Engineer: The target is a MarR family DNA-binding transcriptional regulator from Marinococcus.

Target sequence: MESDQLIHMIHQRSRTLSNTLNETLAPFGLSHAQYMIMYVLDTGGPSTQSHMRKYLQVEAPTIARTIATMERNDWIEKRPGTDRRTQIIHLTDNTKKMLPGIKARVAEAEKRSLMQLSDKDREVLHELLGKITNERSVEQ

Starting minibinder sequence: SGEFLDEIAARLAELAKAGLTEQSVADVAQLFAEEAENLGNPQVAERVFDALDSYFDLLLEEGADEKIVKSGMAILEQHKADYRAKYQ

Structure prediction before any mutation:
Amino acid sequence: MESDQLIHMIHQRSRTLSNTLNETLAPFGLSHAQYMIMYVLDTGGPSTQSHMRKYLQVEAPTIARTIATMERNDWIEKRPGTDRRTQIIHLTDNTKKMLPGIKARVAEAEKRSLMQLSDKDREVLHELLGKITNERSVEQ
Amino acid sequence: SGEFLDEIAARLAELAKAGLTEQSVADVAQLFAEEAENLGNPQVAERVFDALDSYFDLLLEEGADEKIVKSGMAILEQHKADYRAKYQ
Repeated sequence: MESDQLIHMIHQRSRTLSNTLNETLAPFGLSHAQYMIMYVLDTGGPSTQSHMRKYLQVEAPTIARTIATMERNDWIEKRPGTDRRTQIIHLTDNTKKMLPGIKARVAEAEKRSLMQLSDKDREVLHELLGKITNERSVEQ
Repeated sequence: SGEFLDEIAARLAELAKAGLTEQSVADVAQLFAEEAENLGNPQVAERVFDALDSYFDLLLEEGADEKIVKSGMAILEQHKADYRAKYQ
């Protein structure tokens, strides 16, 4: 299999998964991108836009717009950081109450998306994806 | 709407690749504030203002020159004030 065919398939599957999650999240008024921000804040705690941008590997205007939309819709709130140039982003209390139900719906959709993969298939896939590198992800 | 906001994000990404100057940030702030105002939908205009605010905050957080970013922030704040006075 040529490298371009494999890369194209990875992109196609990534878009398919994202579309499925967007459909799953639509009843909550959320996009996949917004859910990923919630996921980062839930698992890692309050964080800055810069940290989330780097972790999620998205462009600056993209995350800035997503954060602004989530703040206007009361999914998150900004609090002053100790650095004069930073604000710390928190999930709101209402978001924390809703998040278990949202996560359950996402987990159901993810399970369906991967239903043809055995547990061993998933372990192998995870290992193989971990071998894909880029120069900007060099550990320092 | 969401498509307009996505277009703004794409254009800002292209500007960042070209390099940020005091003038280019000011021009972007002016252009997008004016476009948002011209849509005639206050909800959409406020979303654009919020997105630009968040973008400028992120630029400062990541170490952009304060003088460069503050020129755009000042233009945006003037547009927000003028827009809100017109519709208040």

Analyst: All structures and outcomes here are computed from models of the binding interface, not measured.

Engineer: What does S54R+E61K do to the binder as a first step?

Analyst: It ranks far lower than the start, which remains the running best. Both positions lie on binder helix 3. S54 originally hydrogen-bonds to target Q49 and the backbone of target A64, while E61 hydrogen-bonds to target T48 and the backbone of target S50. The variant has no reliable placement. Long, positive side chains may suit this arginine-rich site poorly, but their separate effects are unknown.

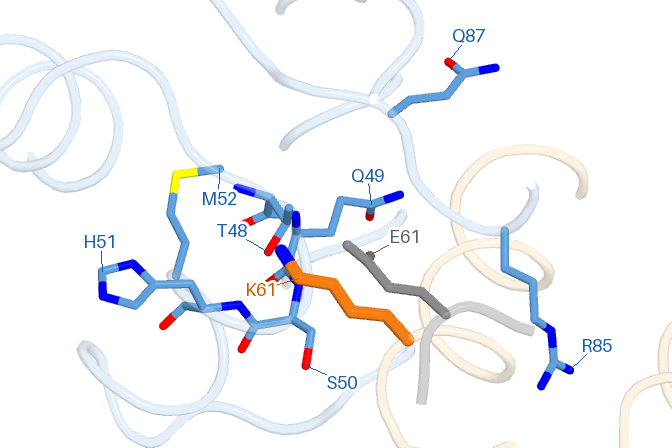
E61K is overlaid on the earlier pose, with the old side chain gray, the new one orange, and target residues including T48, Q49 and S50 blue. The close-ups each come from a single predicted structure, whose polar contacts are dashed; the text counts only contacts that most of the models share.

Engineer: What about Y55Q+E61Q?

Analyst: Predicted binding is much weaker, so neither is kept. Y55, also on helix 3, rests against target A60, P61 and A64, a nonpolar patch that glutamine probably covers less well. E61Q removes a charge at the same time, and with the variant's pose uncertain, neither substitution can be singled out.

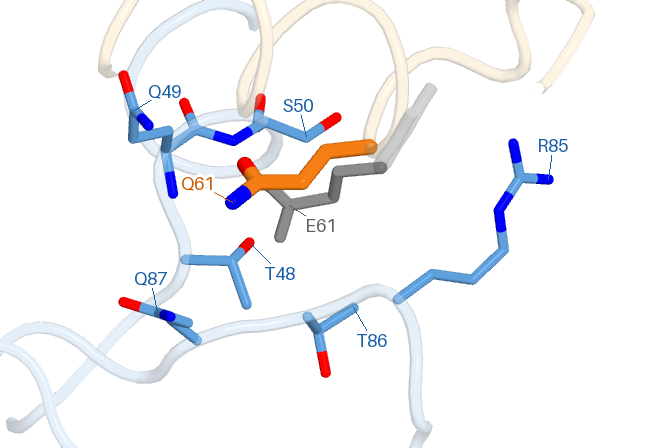
E61Q is superimposed on the earlier pose beside target T48, Q49 and S50.

Engineer: And E61M alone?

Analyst: The calculation strongly disfavors it, and it is dropped. No dependable binding mode emerges. Methionine is similar in length to glutamate but a poor hydrogen-bond acceptor, which suggests that filling the space beside target T48 and S50 is not enough without the polar bonds.

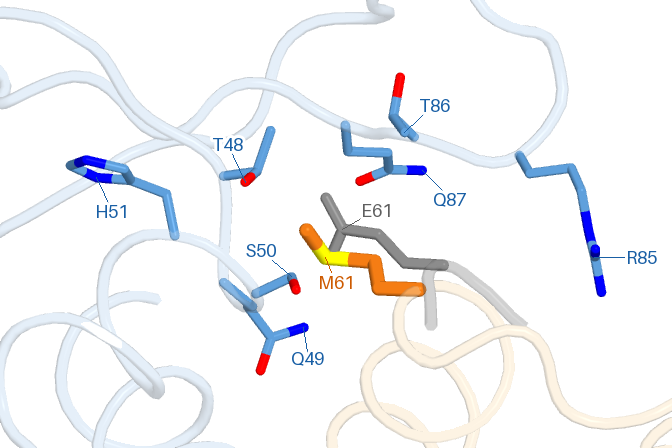
E61M is laid onto the earlier pose near target T48, Q49 and S50.

Engineer: How does D50Q fare?

Analyst: It is predicted to be severely damaging, leaving the start in place. Binder D50, on helix 3, forms a salt bridge with target R72. Neutral glutamine cannot supply that charge pairing, a likely reason for the loss, although the variant's model is too uncertain to show new contacts.

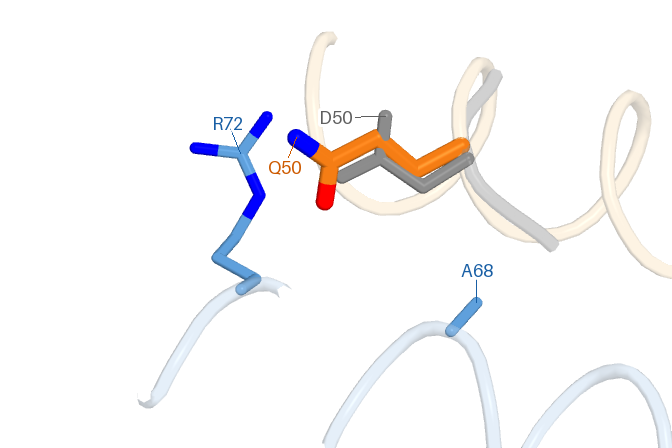
D50Q is overlaid on the earlier pose with target A68 and R72.

Engineer: What happens with S54D?

Analyst: It ranks far lower and is discarded. The binder's serine fits against target A64 while bonding to its backbone and to target Q49. The aspartate variant cannot be placed with confidence. Burying a charge in that close-fitting spot may be costly, even with target K78 nearby.

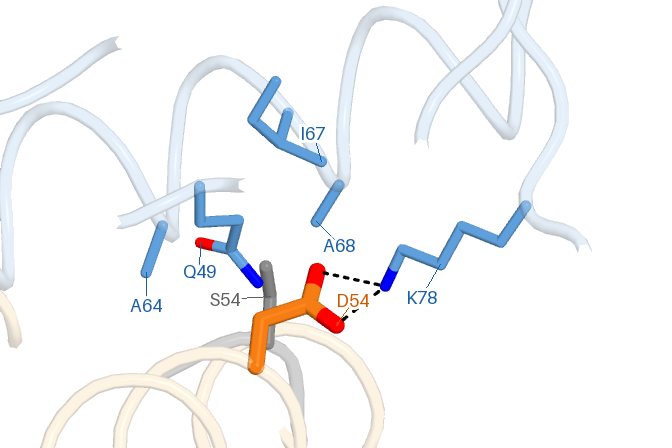
S54D is shown with target Q49, A64 and K78.

Engineer: What does R47E do?

Analyst: Predicted binding is stronger, and this becomes the running best. Both the old and new side chains at this helix 3 position only graze target R72. The benefit is plausibly electrostatic, since swapping repulsion for attraction needs no close contact.

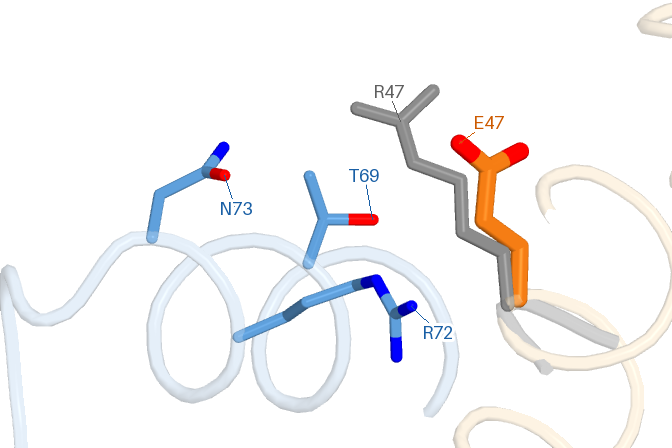
R47E is shown with target T69, R72 and N73.

Engineer: On that background, what about L12I+S54N?

Analyst: The pair is predicted to be neutral and is not carried forward. On helix 1, I12 touches target P61 as leucine does. N54 retains hydrogen bonds to target Q49 and the A64 backbone, and adds one to target K78. Binder E47 settles against target R72, but Y55 leaves target A64, and the salt bridges from D57 to target K78 and from E66 to target R84 disappear. Gains and losses may cancel.

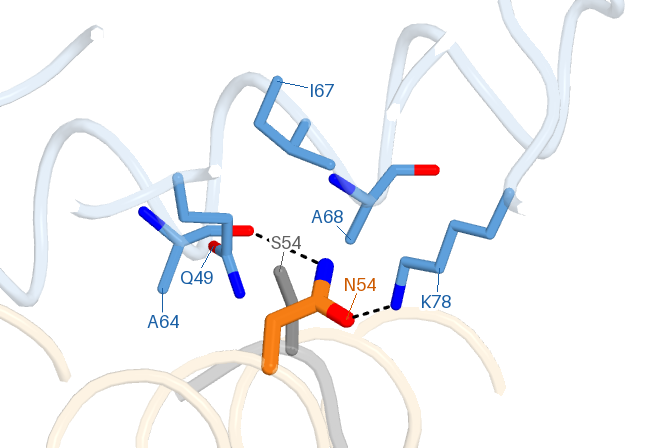
S54N appears among target Q49, A64 and K78.

Engineer: How about A51E?

Analyst: It ranks about level with the running best, which stays. Like alanine, glutamate at this helix 3 position lies against target R65, and it adds a salt bridge there. Binder L5 gains a backbone hydrogen bond to the same arginine and E47 meets target R72, while A9 loses target P61. An added salt bridge need not give a net gain, perhaps because the charges must shed water to pair.

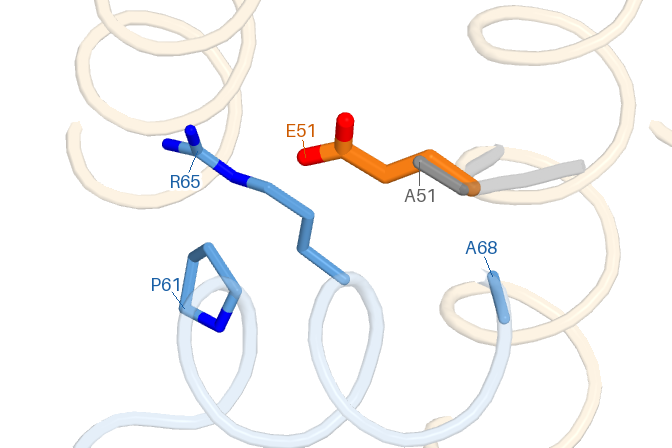
A51E is drawn with target P61, R65 and A68.

Engineer: And L5I?

Analyst: Predicted binding is essentially unchanged, so leucine stays. Either side chain on helix 1 leans on target R65, suggesting that this contact is insensitive to where the side chain branches.

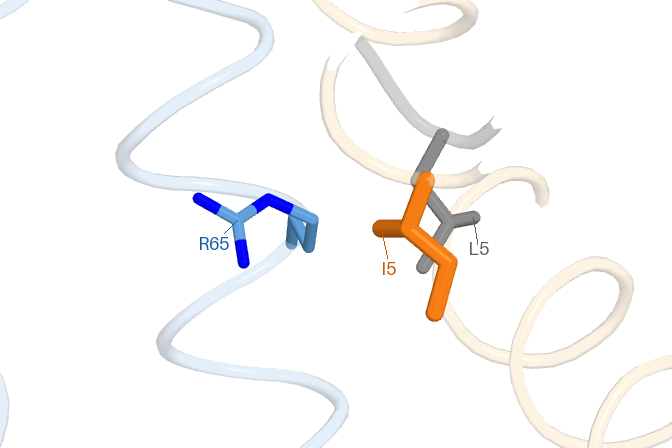
L5I is shown beside target R65.

Engineer: What comes of E46A?

Analyst: It is predicted to be tolerated, without a gain, and is not adopted. Glutamate and alanine at this helix 3 position both scarcely reach target R72, and binder A9 loses its contact with target P61 at no evident cost. Not every acid near that arginine seems to matter.

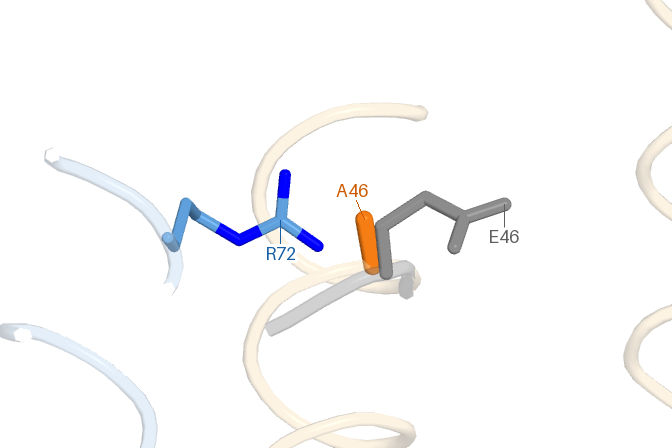
E46A is shown with target R72.

Engineer: What about A64E in the binder?

Analyst: The calculation favors it, and it joins R47E in the running best. The alanine, in the loop between helices 3 and 4, has no persistent target contact, whereas E64 makes a backbone hydrogen bond with target R85. Its negative charge may also suit that basic target loop.

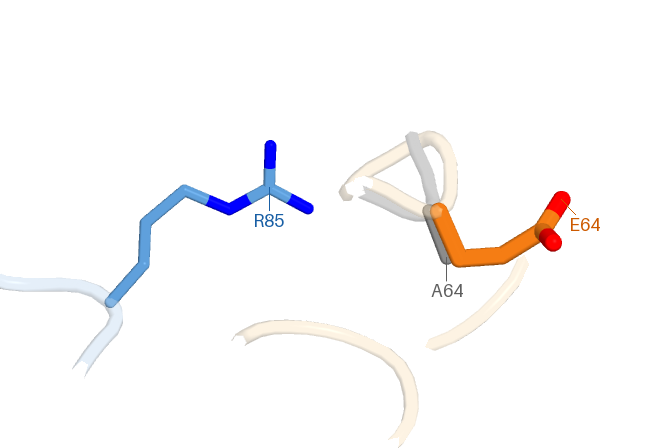
Binder A64E appears beside target R85.

Engineer: What if the next step is the reversal, E47R?

Analyst: It ranks lower, so E47 stays. The restored arginine presses against target R72, bringing positive charges together where glutamate makes only glancing contact. That supports the electrostatic reading of this position.

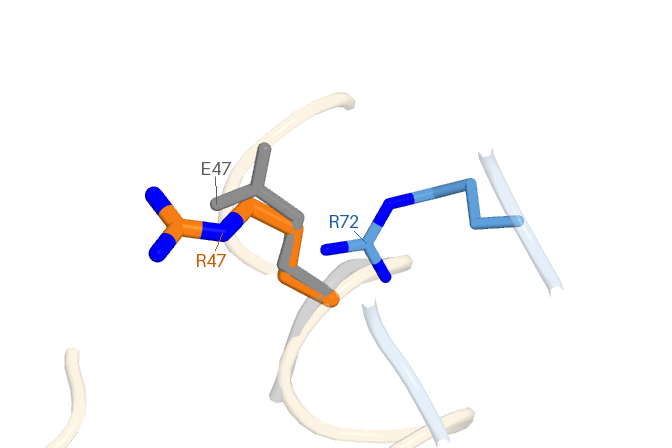
E47R is drawn with target R72.

Engineer: How does E47Q+E62Q compare?

Analyst: It is predicted to be highly deleterious and is set aside. Binder E62, on helix 3, hydrogen-bonds to target S50 and forms a salt bridge with target R53, while E47 lies near target R72. The amides preserve shape but remove charge, and no trustworthy pose results. Lost attraction is a reasonable explanation, though each substitution's share is unknown.

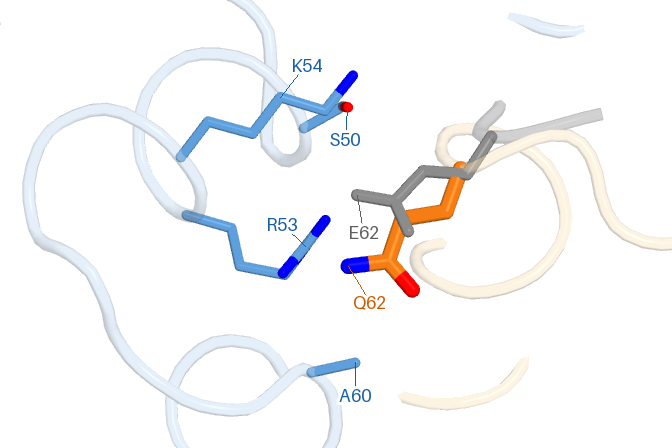
E62Q is superimposed on the earlier pose near target S50, R53 and K54.

Engineer: What does A10P+K70E give?

Analyst: The pair is predicted to be advantageous, and both enter the running best. Neither position 10 on helix 1 nor position 70 on helix 4 holds a target contact, before or after. Elsewhere, binder L5 trades its side-on contact with target R65 for a backbone hydrogen bond, and E46 gains a backbone hydrogen bond with target R72. Proline might reshape helix 1, and glutamate might improve overall charge complementarity, but neither effect is isolated.

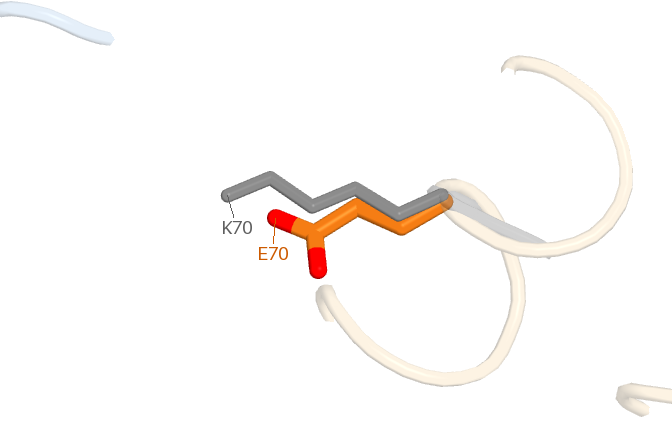
K70E is shown with no target residue close enough to draw.

Engineer: And K17Q+L52V?

Analyst: Predicted binding is weaker, so the running best is unchanged. These positions, on helices 1 and 3, make no lasting contact with the target in either form, yet binder L60 loses a backbone hydrogen bond with target R85. Valine is smaller and less suited to helices than leucine, so an indirect effect is possible, but the contacts do not establish the cause.

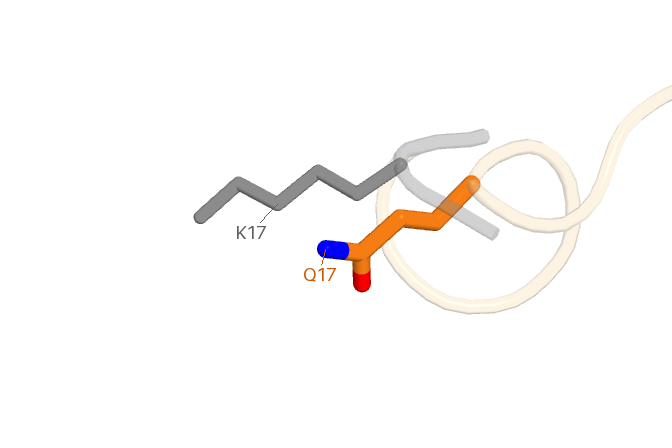
K17Q appears with no target residue within drawing range.

Engineer: What about S71A+H79F?

Analyst: It ranks higher and becomes the running best. Both positions are on helix 4, and neither the old nor the new residues engage the target. However, binder D27, Q30 and L31 on helix 2 now meet target P61. Helix 1 gives up the bonds from L5 and D6 to target R65, along with A9's contact with target P61. The more hydrophobic pair may alter how the helices sit together, though neither substitution can be credited alone.

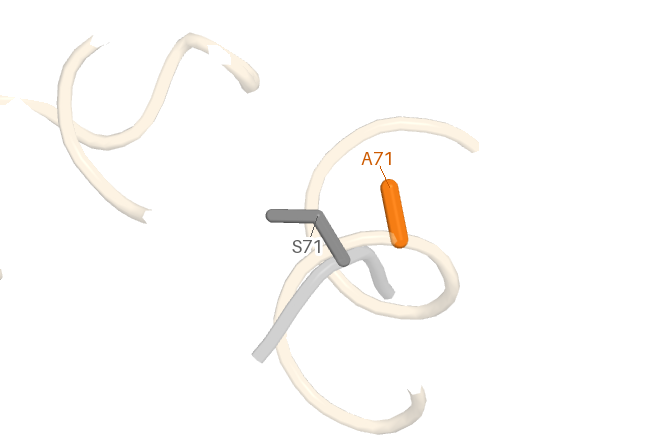
S71A is shown without target residues, as none is close enough.

Engineer: Which design is best overall?

Analyst: The one carrying A10P+R47E+A64E+K70E+S71A+H79F. It ranks far higher than the start, and its interface is predicted with confidence.

Final sequence: SGEFLDEIAPRLAELAKAGLTEQSVADVAQLFAEEAENLGNPQVAEEVFDALDSYFDLLLEEGEDEKIVEAGMAILEQFKADYRAKYQ

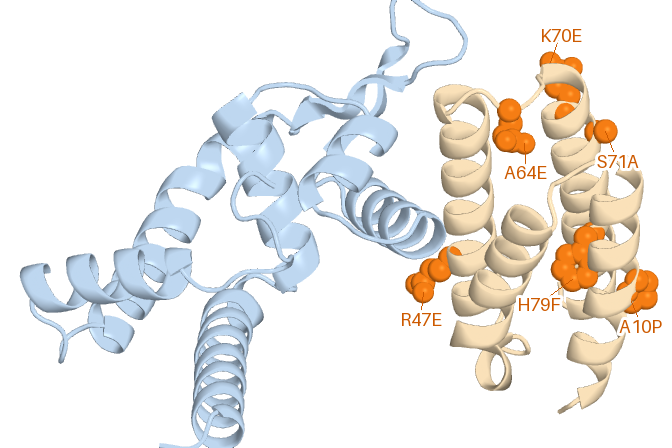
The whole final complex has the target in pale blue, the binder in pale orange, and side chains that differ from the start as orange spheres.

Engineer: What does this target want from a binder?

Analyst: The predictions favor an acidic face built around helix 3. Binder D50 pairs with target R72, D57 with target K78, and E62 with target R53, while E61 hydrogen-bonds to the target backbone at Q49 and S50. Single substitutions support D50 and E61 most directly. Between these acids, the models favor a compact, uncharged polar residue at 54, with Y55 and L58 providing nonpolar cover around target A60 and A64.

At the edges, they favor glutamate at binder 47 near target R72 and at binder 64 near target R85, with E66 pairing with target R84. In the final model, helix 2 covers target P61 and offers E34 and E35 to target R65. Positions away from the interface also appear to influence the fit.

The calculations argue against arginine at 47, aspartate at 54, and removing the charge at 50 or 61. Extra acid is not automatically rewarded, as A51E shows, so the predicted preference is for negative charge in particular places, around an uncharged center.